Side-chain edits in an antibody Fv modeled against cytidine deaminase

The target was cytidine deaminase, with the sequence: MDKRELMIVAEKAKEMAYAPYSNFKVGAALLAKDGVVFTGCNVENASYGATCCAERVAIFKAVSDGYKDFEAIAISGGKKFTYPCGICRQVLVEFNPDMRVIIGESNGELKEYKASELLPEFFGPKELK

The starting Fv, numbered sequentially along each of its VH and VL chains, was: VH: QVQLVQSGAEVKKPGSSVKVSCKASGGTFKLRSISWVRQAPGQGLEWMGGIIRLTGKPNYAQKFQGRVTITADESSAYMELSSLRSEDTAVYYCATMKNVPERFGLAYWGQGTLVTVSS VL: DIQMTQSPSTLSASVGDRVTITCRASQNVIHHLAWYQQKPGKAPNLLIYKASILDTGVPSRFSGSGSGTEFTLTISSLQPDDLATYYCQQLREPYTFGQGTKVEVK

Co-folded model of the target and the binder:
């Protein structure tokens, strides 16, 4: 699977989003080390602080299913480039600072970053020793 | 509907190398990942290694580390085994998962390639 | 590497019998386990993934159970078409197979 194919999976995943307050649907496709893909979509809450982003939904599903080694994540939003929020950037670097973060839409330009590039000087597991 | 088509049978001498190819047929199917599994005559299945096309990073079983090289492109995968011995005589399979999220297990298998190592 | 041990190595049963094959992992694999059927001269065929979920088109007489280190494949009513060798595979890389269980129909 190349990064455009992973983005297609993310784009399909946003169709299930629960976004009644913003009407902004986001999908995510998370690639594990062995090639298994997990999907997520944003789940909004009337208390906006309780909202869960597509990236976190995908990761939490994967971790709950016993997967902890991730290689890449694709994020598809309704507008051009939808970047992960600060909380999601912290969650990505927790699992892999070198994770490939792919941003865009399946039929458009794709941008790619390391997770650590999106969160410089991140707080990581070594800070808790 | 999806078929993995492997290269033909080979006869090799000890000390040589073999390269087996695996190609996805069926038009629209693209390889996400590939595993190579071998089976010596009358024996069980043995996972040799695999690769994810997106990363190009192979992972090998410890037994084959240093002798096996697995590569892949958009529609094809390759396994090369070097320093062949008679005990490497086996059927070599390529196999892959379904291209469906949260599905795992090797759902699609090639027809197998017999590699015979003899003097 | 995680070692997988199947039992029995061979088994003979009559048509209609309930058949049970056991697979033990040397380490916890949670539910990262698949079962395969292999008929003579053919590639393996996926039966069950995630320990208990039937692959598409697999007859309902097949079922899987277990988690952690102990797993079971059950054929509720053995058919002549079930003459094959069965393998478990753990899917926490590096992957490993059990040694196989040959099922013979009496």
């Amino acid at each position: 699977m190349d990064k455009r194919e992973l983005m297609i999976v993310a784009e399909k995943a946003k169709e299930m989003a629960y976004a009644p307050y913003s009407n902004f649907k986001v999908g995510a496709a998370l690639l594990a080390k062995d090639g298994v893909v997990f999907t997520g979509c944003n789940v909004e809450n009337a208390s906006y602080g309780a909202t869960c982003c597509a990236e976190r939904v995908a990761i939490f599903k994967a971790v709950s299913d016993g997967y902890k080694d991730f290689e890449a994540i694709a994020i598809s939003g309704g507008k051009k480039f939808t970047y992960p929020c600060g909380i999601c950037r912290q969650v990505l670097v927790e699992f892999n600072p070198d994770m490939r973060v792919i941003i865009g839409e399946s039929n458009g330009e794709l941008k790619e970053y390391k997770a650590s590039e999106l969160l410089p000087e991140f707080f990581g597991p070594k800070e808790l020793k | 509907q999806v078929q993995l088509v492997q290269s033909g049978a080979e006869v090799k001498k000890p000390g040589s190398s073999v390269k087996v190819s695996c190609k996805a047929s069926g038009g629209t199917f693209k390889l996400r990942s590939i595993s190579w599994v071998r089976q010596a005559p009358g024996q069980g299945l043995e996972w040799m290694g695999g690769i994810i096309r997106l990363t190009g990073k192979p992972n090998y079983a410890q037994k084959f580390q240093g002798r096996v090289t697995i590569t892949a492109d958009e529609s094809s995968a390759y396994m090369e085994l070097s320093s062949l011995r008679s005990e490497d005589t086996a059927v070599y399979y390529c196999a892959t998962m379904k291209n469906v999220p949260e599905r795992f297990g090797l759902a699609y298998w090639g027809q197998g390639t017999l590699v015979t190592v003899s003097s | 590497d995680i070692q997988m041990t199947q039992s029995p190595s061979t088994l003979s049963a009559s048509v209609g019998d309930r058949v049970t094959i056991t697979c033990r992992a040397s380490q916890n694999v949670i539910h990262h386990l698949a079962w395969y059927q292999q008929k003579p001269g053919k590639a393996p065929n996926l039966l069950i993934y995630k320990a208990s979920i039937l692959d598409t088109g697999v007859p309902s007489r097949f079922s899987g159970s277990g988690s952690g280190t102990e797993f079971t494949l059950t054929i509720s009513s053995l058919q002549p078409d079930d003459l094959a060798t069965y393998y478990c595979q753990q899917l926490r890389e590096p992957y490993t197979f059990g040694q196989g269980t040959k099922v013979e129909v009496k």

All structures and effects on binding described here were computed, and none has been tested by experiment.

In the first trial, VL E93→L was predicted to be advantageous. The glutamate in CDR-L3 had lain against D34 in a target loop, and the leucine packed against both D34 and K33. Removing a negative charge from beside an aspartate plausibly relieved repulsion while preserving close packing. Elsewhere, VL R92 gained a hydrogen bond to the backbone of target G66, while VH R32 lost its backbone bond to target M1 and VH P101 left target V37. This variant became the parent.

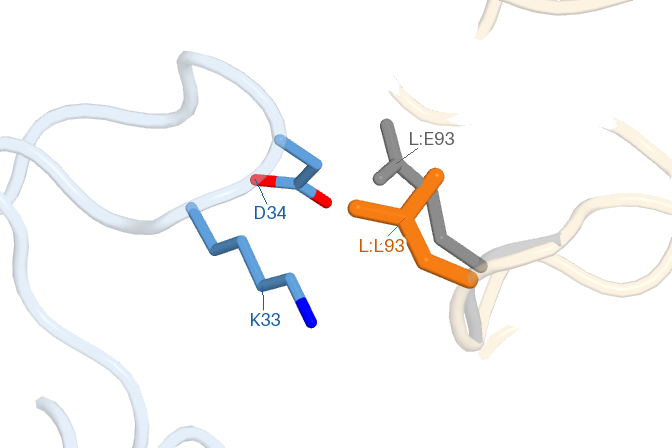
VL E93→L beside target K33 and D34, with the old side chain in gray, the new one in orange and target residues in blue. Here and below, any dashes link polar atoms that lie close in one sampled model; some don't hold up in repeat predictions, and the text doesn't count them.

The next trial, VH N99→T, was predicted to be neutral. Neither residue made a lasting contact with the target from this CDR-H3 position. VH R32 and P101 gained packing on target G35 and V37, respectively, but VL R92 lost its bond to target G66. The parent was retained.

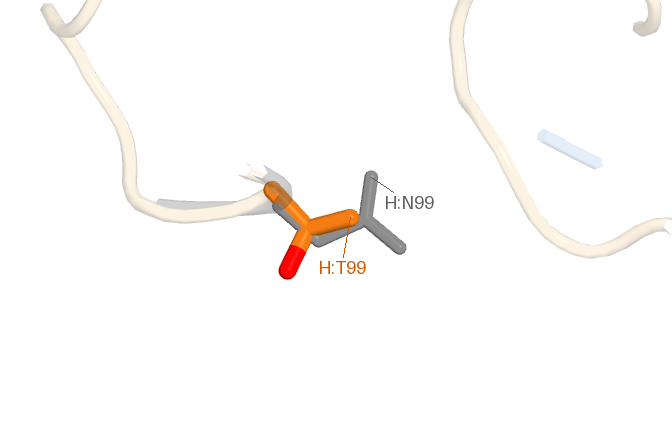
VH N99→T, with no target residue near enough to be drawn.

With VH T28→N/S33→I/N99→T/V100→T, predicted binding was stronger. The pose shifted, and in CDR-H1, N28 hydrogen-bonded to E5 on a target helix, where threonine had made no stable contact. VH I33 packed on target G35, which serine had only grazed; a glycine leaves room for a larger side chain to approach the strand. In CDR-H3, T99 now packed on target V37 and paired with its backbone, while T100 brushed the same residue. VH L31 reached target V9, VH P101 reached target F38, and VH L54 traded its contacts with target L31 and R100 for a backbone bond to D2.

No single edit could be credited. Since N99→T alone had been neutral, its new contacts probably depended on the accompanying edits and the altered pose. All four edits were carried into the new parent.

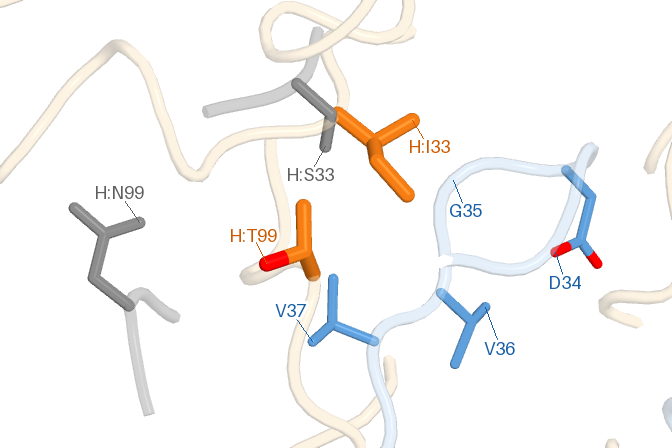
VH S33→I/N99→T near target D34, G35, V36 and V37, with the old binder superimposed on the new pose.

VH L54→F/T55→P was strongly disfavored by the calculation. In the parent, these CDR-H2 residues lay by the target's N-terminus, L54 bonding to the backbone of D2 and T55 lightly touching target M1 and L31. The variant could not be placed reliably. A bulky ring or proline's restricted backbone might have disturbed the loop, but the two effects could not be separated.

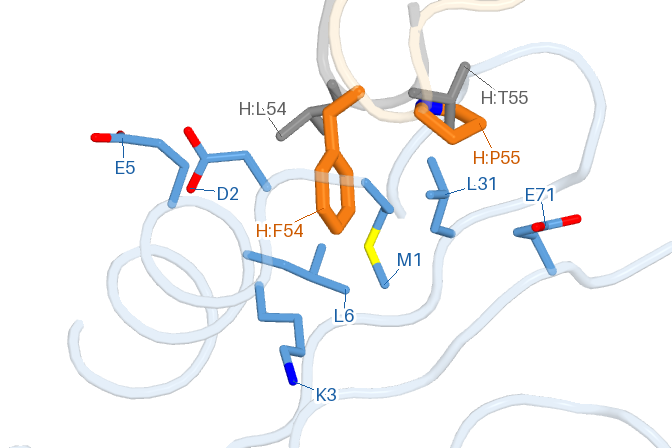
VH L54→F/T55→P laid onto the parent's pose, near target M1, D2, E5, L31 and E71.

The combination VH I33→E/F104→A with VL L91→N/R92→L was predicted to be severely damaging. In the parent, VH I33 and F104 covered target G35 and V36, VL R92 bonded to the backbone of target G66, and VL L91 had no persistent target contact. No dependable model of the new complex emerged. Placing a carboxylate near target D34 and removing the ring from V36 were both plausible liabilities.

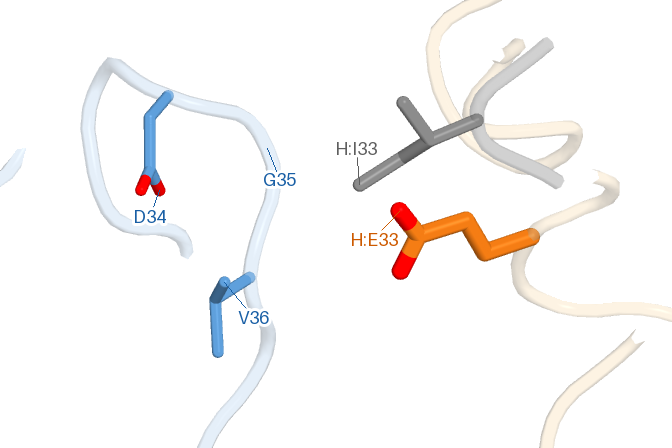
VH I33→E beside target D34, G35 and V36.

VH F104→L, in CDR-H3, was predicted to be tolerated, with no clear gain. Phenylalanine had packed on target V36, whereas leucine only skimmed target Y67. The aromatic ring therefore appeared dispensable, but the parent was kept.

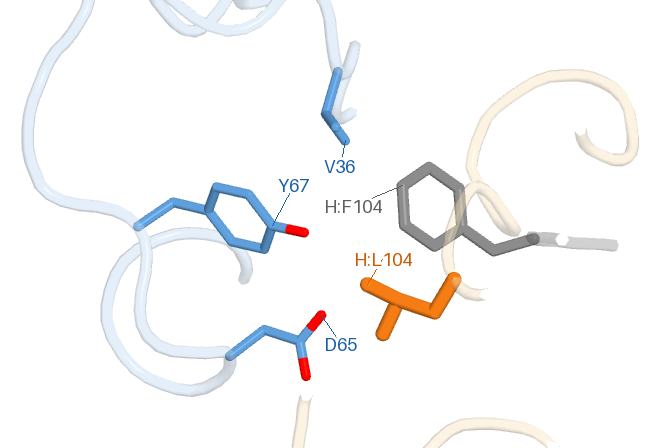
VH F104→L among target V36, D65 and Y67.

Predicted binding was much weaker after VL H31→K/L93→R. The histidine in CDR-L1 had packed against and hydrogen-bonded to target D65, and the leucine had rested on target D34. Neither replacement engaged the target consistently, although VH E102 gained contacts with target V37 and F38. Positive charges near aspartates might seem attractive, yet these long, flexible side chains formed no salt bridges, suggesting that fit mattered more than net charge.

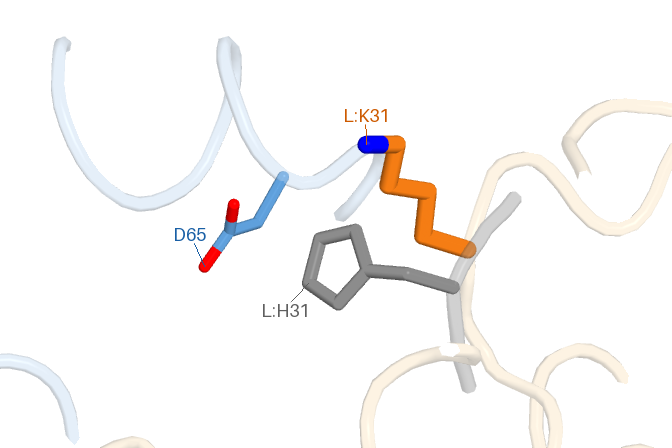
VL H31→K beside target D65.

The calculation also weighed heavily against VH I33→V/L54→F/F104→H with VL R92→L. In a shifted pose, VH F54 packed extensively among target residues including M1, L6, L31 and I102. VH V33 stayed on target G35, and VH H104 kept target V36 while adding hydrogen bonds to D34 and Y67. However, VH N28 and K30 lost target E5, VH L31 lost target V9, and VL L92 lacked the arginine's bond to target G66. The new contacts apparently did not compensate for releasing CDR-H1 from the helix, even though VH R53 formed a salt bridge with target E5.

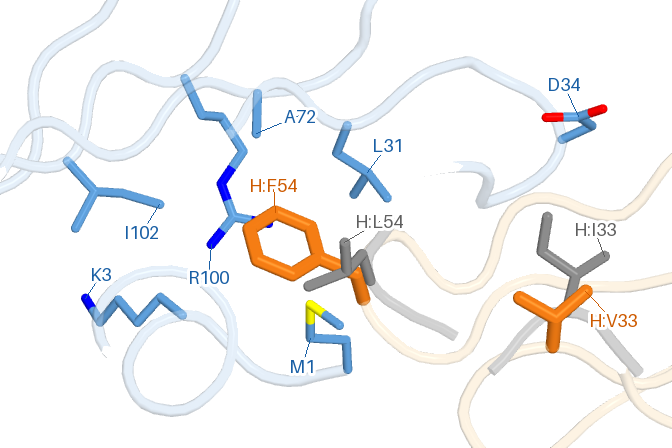
VH L54→F/I33→V near target M1, L31, D34, R100 and I102, with the old binder superimposed on the new pose.

VH T99→P/F104→Y was expected to hurt considerably. The parent's contacts from these positions to target V37 and V36 disappeared, as did the packing of VH I33 on target G35 and VH P101 on target F38. Proline cannot donate a backbone hydrogen bond, and tyrosine adds a hydroxyl that needs space and a partner. Either could have unsettled CDR-H3 on the strand.

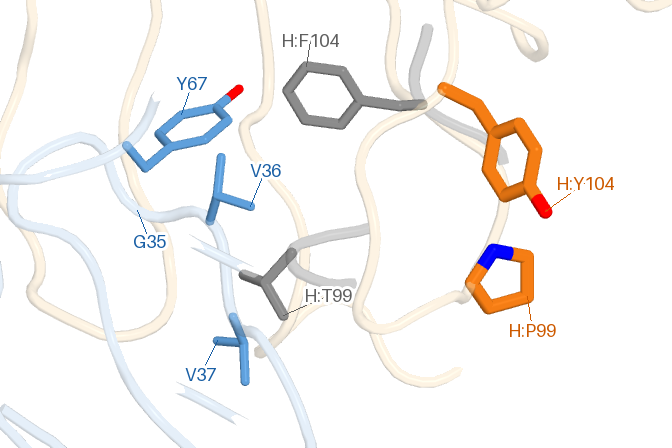
VH F104→Y/T99→P near target G35, V36, V37 and Y67.

VH T55→S/P101→K was predicted to be highly deleterious. Serine grazed target M1 and L31 much as threonine had. Lysine lost the proline's packing on target F38 and made only glancing contact with V37 and T39, while VH F104 left target V36. A flexible, charged residue seemed a poor substitute for proline against an aromatic ring, although the serine could also have been responsible.

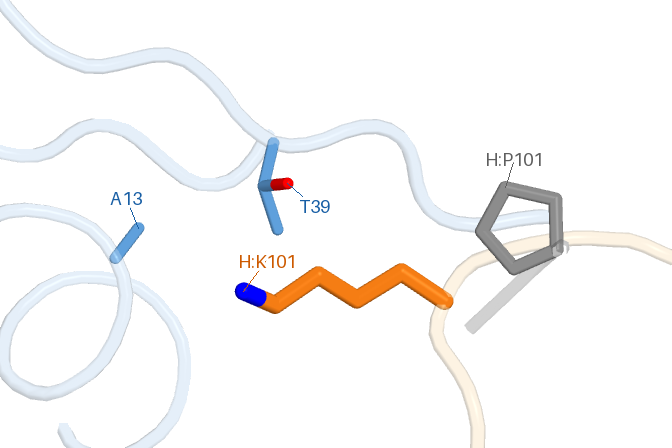
VH P101→K near target A13 and T39, with the old binder superimposed on the new pose.

Tried alone, VH T55→S was sharply disfavored by the calculation. It yielded no trustworthy pose, a result that the threonine's marginal contacts with target M1 and L31 did not explain. Its branched side chain may have helped shape CDR-H2. The preceding loss therefore could not be assigned to P101→K.

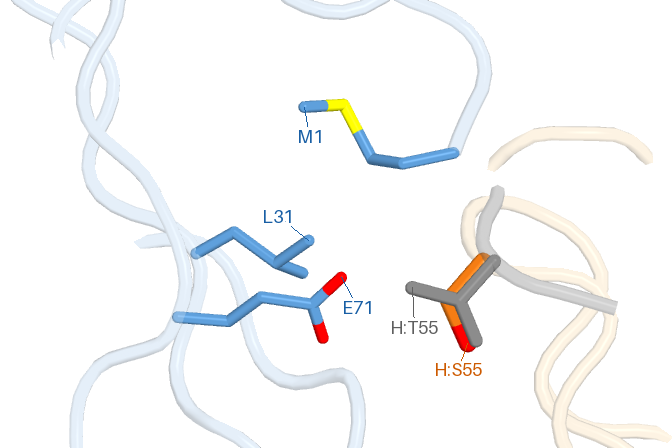
VH T55→S near target M1, L31 and E71.

For VH T99→K, predicted binding was weaker. The threonine's packing and backbone hydrogen bond with target V37 both vanished, and lysine found no replacement partner. A long, charged side chain was probably ill suited to this close approach to a nonpolar strand residue.

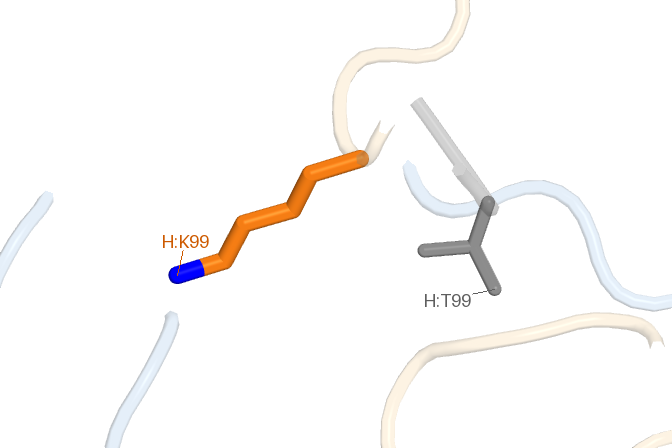
VH T99→K, with the old binder superimposed on the new pose and no target residue within drawing range.

VH T99→Y was likewise expected to hurt. Tyrosine also lost both interactions with target V37, so charge alone could not account for the pattern. In this pose, the position appeared to prefer a compact, branched residue that let the two backbones meet.

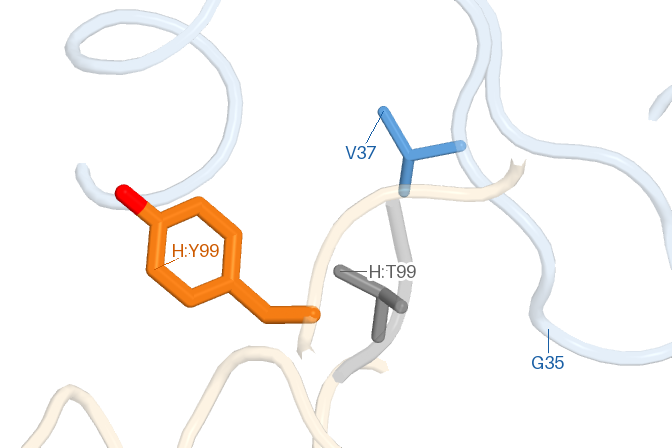
VH T99→Y beside target G35 and V37.

VH K30→Y/L31→W/L54→M/T55→L was predicted to be very damaging. The pose moved, with VH W31 packing on target E5, L6, L31 and V37 in place of V9. VH M54 exchanged the bond to target D2 for contacts with L6 and R100, and VH L55 packed on target L31 and E71. Meanwhile, VH Y30 touched target D2 and K3 but could not reproduce the lysine's salt bridge to D2. VH K57 lost its salt bridge to target E71, and VH I33 and I52 left target G35 and D34. Added hydrophobic bulk seemed a poor exchange for these interactions.

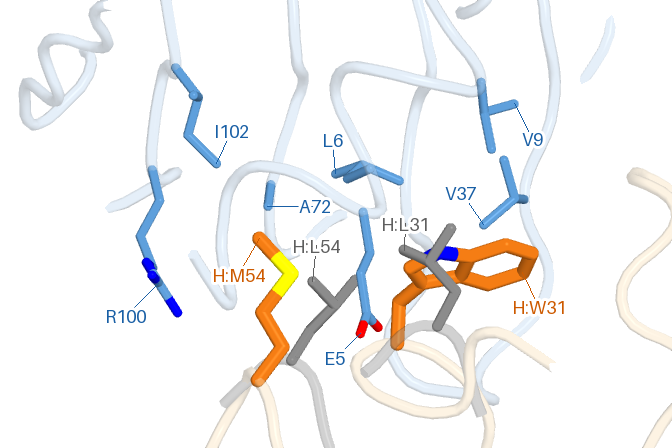
VH L54→M/L31→W near target E5, L6, V9, V37 and R100, with the old binder superimposed on the new pose.

VH F104→L/A107→H was predicted to be beneficial. Here the leucine packed on target V36, as phenylalanine had, while neither alanine nor histidine at VH 107 made sustained contact with the target. Because F104→L alone had been neutral, the histidine presumably contributed, perhaps by positioning CDR-H3, though the contacts did not reveal how. Both edits passed into the new parent.

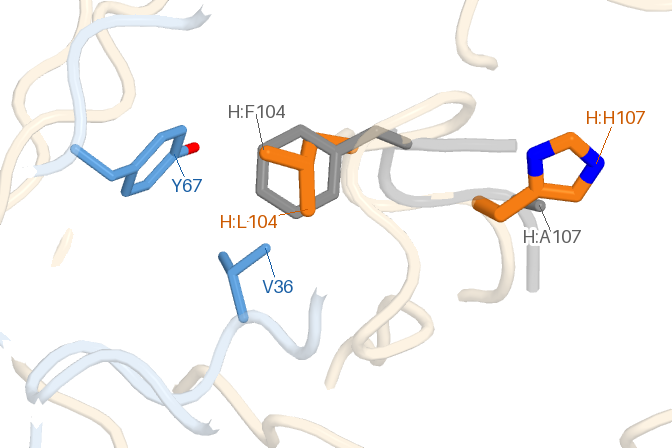
VH F104→L/A107→H near target V36 and Y67.

Predicted binding fell steeply with VH L54→Y and VL L93→G. In the parent, VH L54 bonded to the backbone of target D2 and packed on E5, and VL L93 packed on target D34. The variant had no reliable pose. Glycine removed the side chain that had covered D34, and tyrosine may have crowded the target's N-terminus, but neither edit was examined alone.

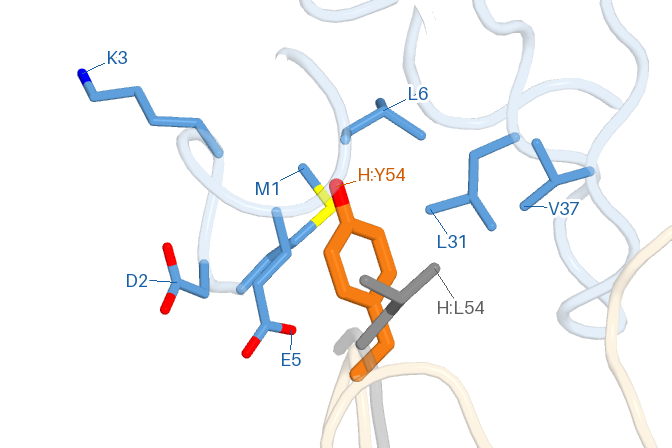
VH L54→Y near target M1, D2, E5, L6, L31 and V37.

The best design overall combined VH T28→N/S33→I/N99→T/V100→T/F104→L/A107→H with VL E93→L. Its interface was modeled with confidence, and its predicted binding was much stronger than that of the starting Fv.

Its sequence was: VH: QVQLVQSGAEVKKPGSSVKVSCKASGGNFKLRIISWVRQAPGQGLEWMGGIIRLTGKPNYAQKFQGRVTITADESSAYMELSSLRSEDTAVYYCATMKTTPERLGLHYWGQGTLVTVSS VL: DIQMTQSPSTLSASVGDRVTITCRASQNVIHHLAWYQQKPGKAPNLLIYKASILDTGVPSRFSGSGSGTEFTLTISSLQPDDLATYYCQQLRLPYTFGQGTKVEVK

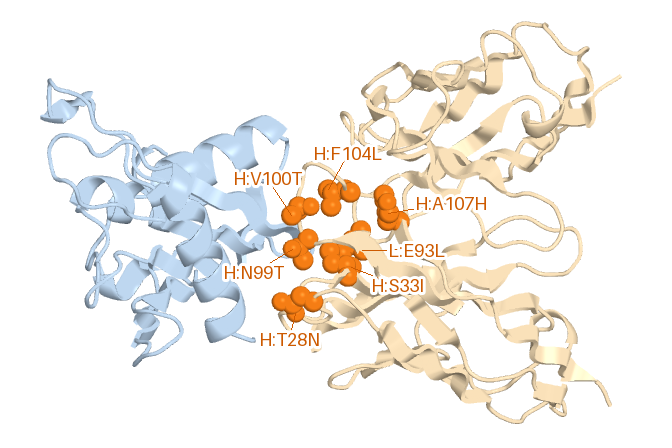
The final complex, with the target in pale blue, the binder in pale orange and side chains differing from the start as orange spheres.

Taken together, the predictions favored a binder that covered target D34 to F38 with modestly sized, uncharged side chains. VL L93 and VH I52 lay on D34, VH I33 on G35, VH L104 and P101 on V36, and P101 also on F38, while a compact threonine at VH 99 accompanied backbone pairing with V37. At the target's N-terminal end, the preferred arrangement had VH N28 hydrogen-bonded to E5, VH L31 on V9 and VH L54 paired with the backbone of D2. Lysines at VH 30, VH 57 and VL 50 formed salt bridges with target D2, E71 and D65, and VL H32 engaged target D65 and Y67.

The predictions argued against glutamate at VL 93, lysine or tyrosine at VH 99, and serine at VH 55. Larger residues at VH 54 and basic replacements at VL 31 and 93 also fared badly, though only in combinations. Above all, the calculation favored preserving contact with both the target's strand and its N-terminal helix over adding bulk that displaced either.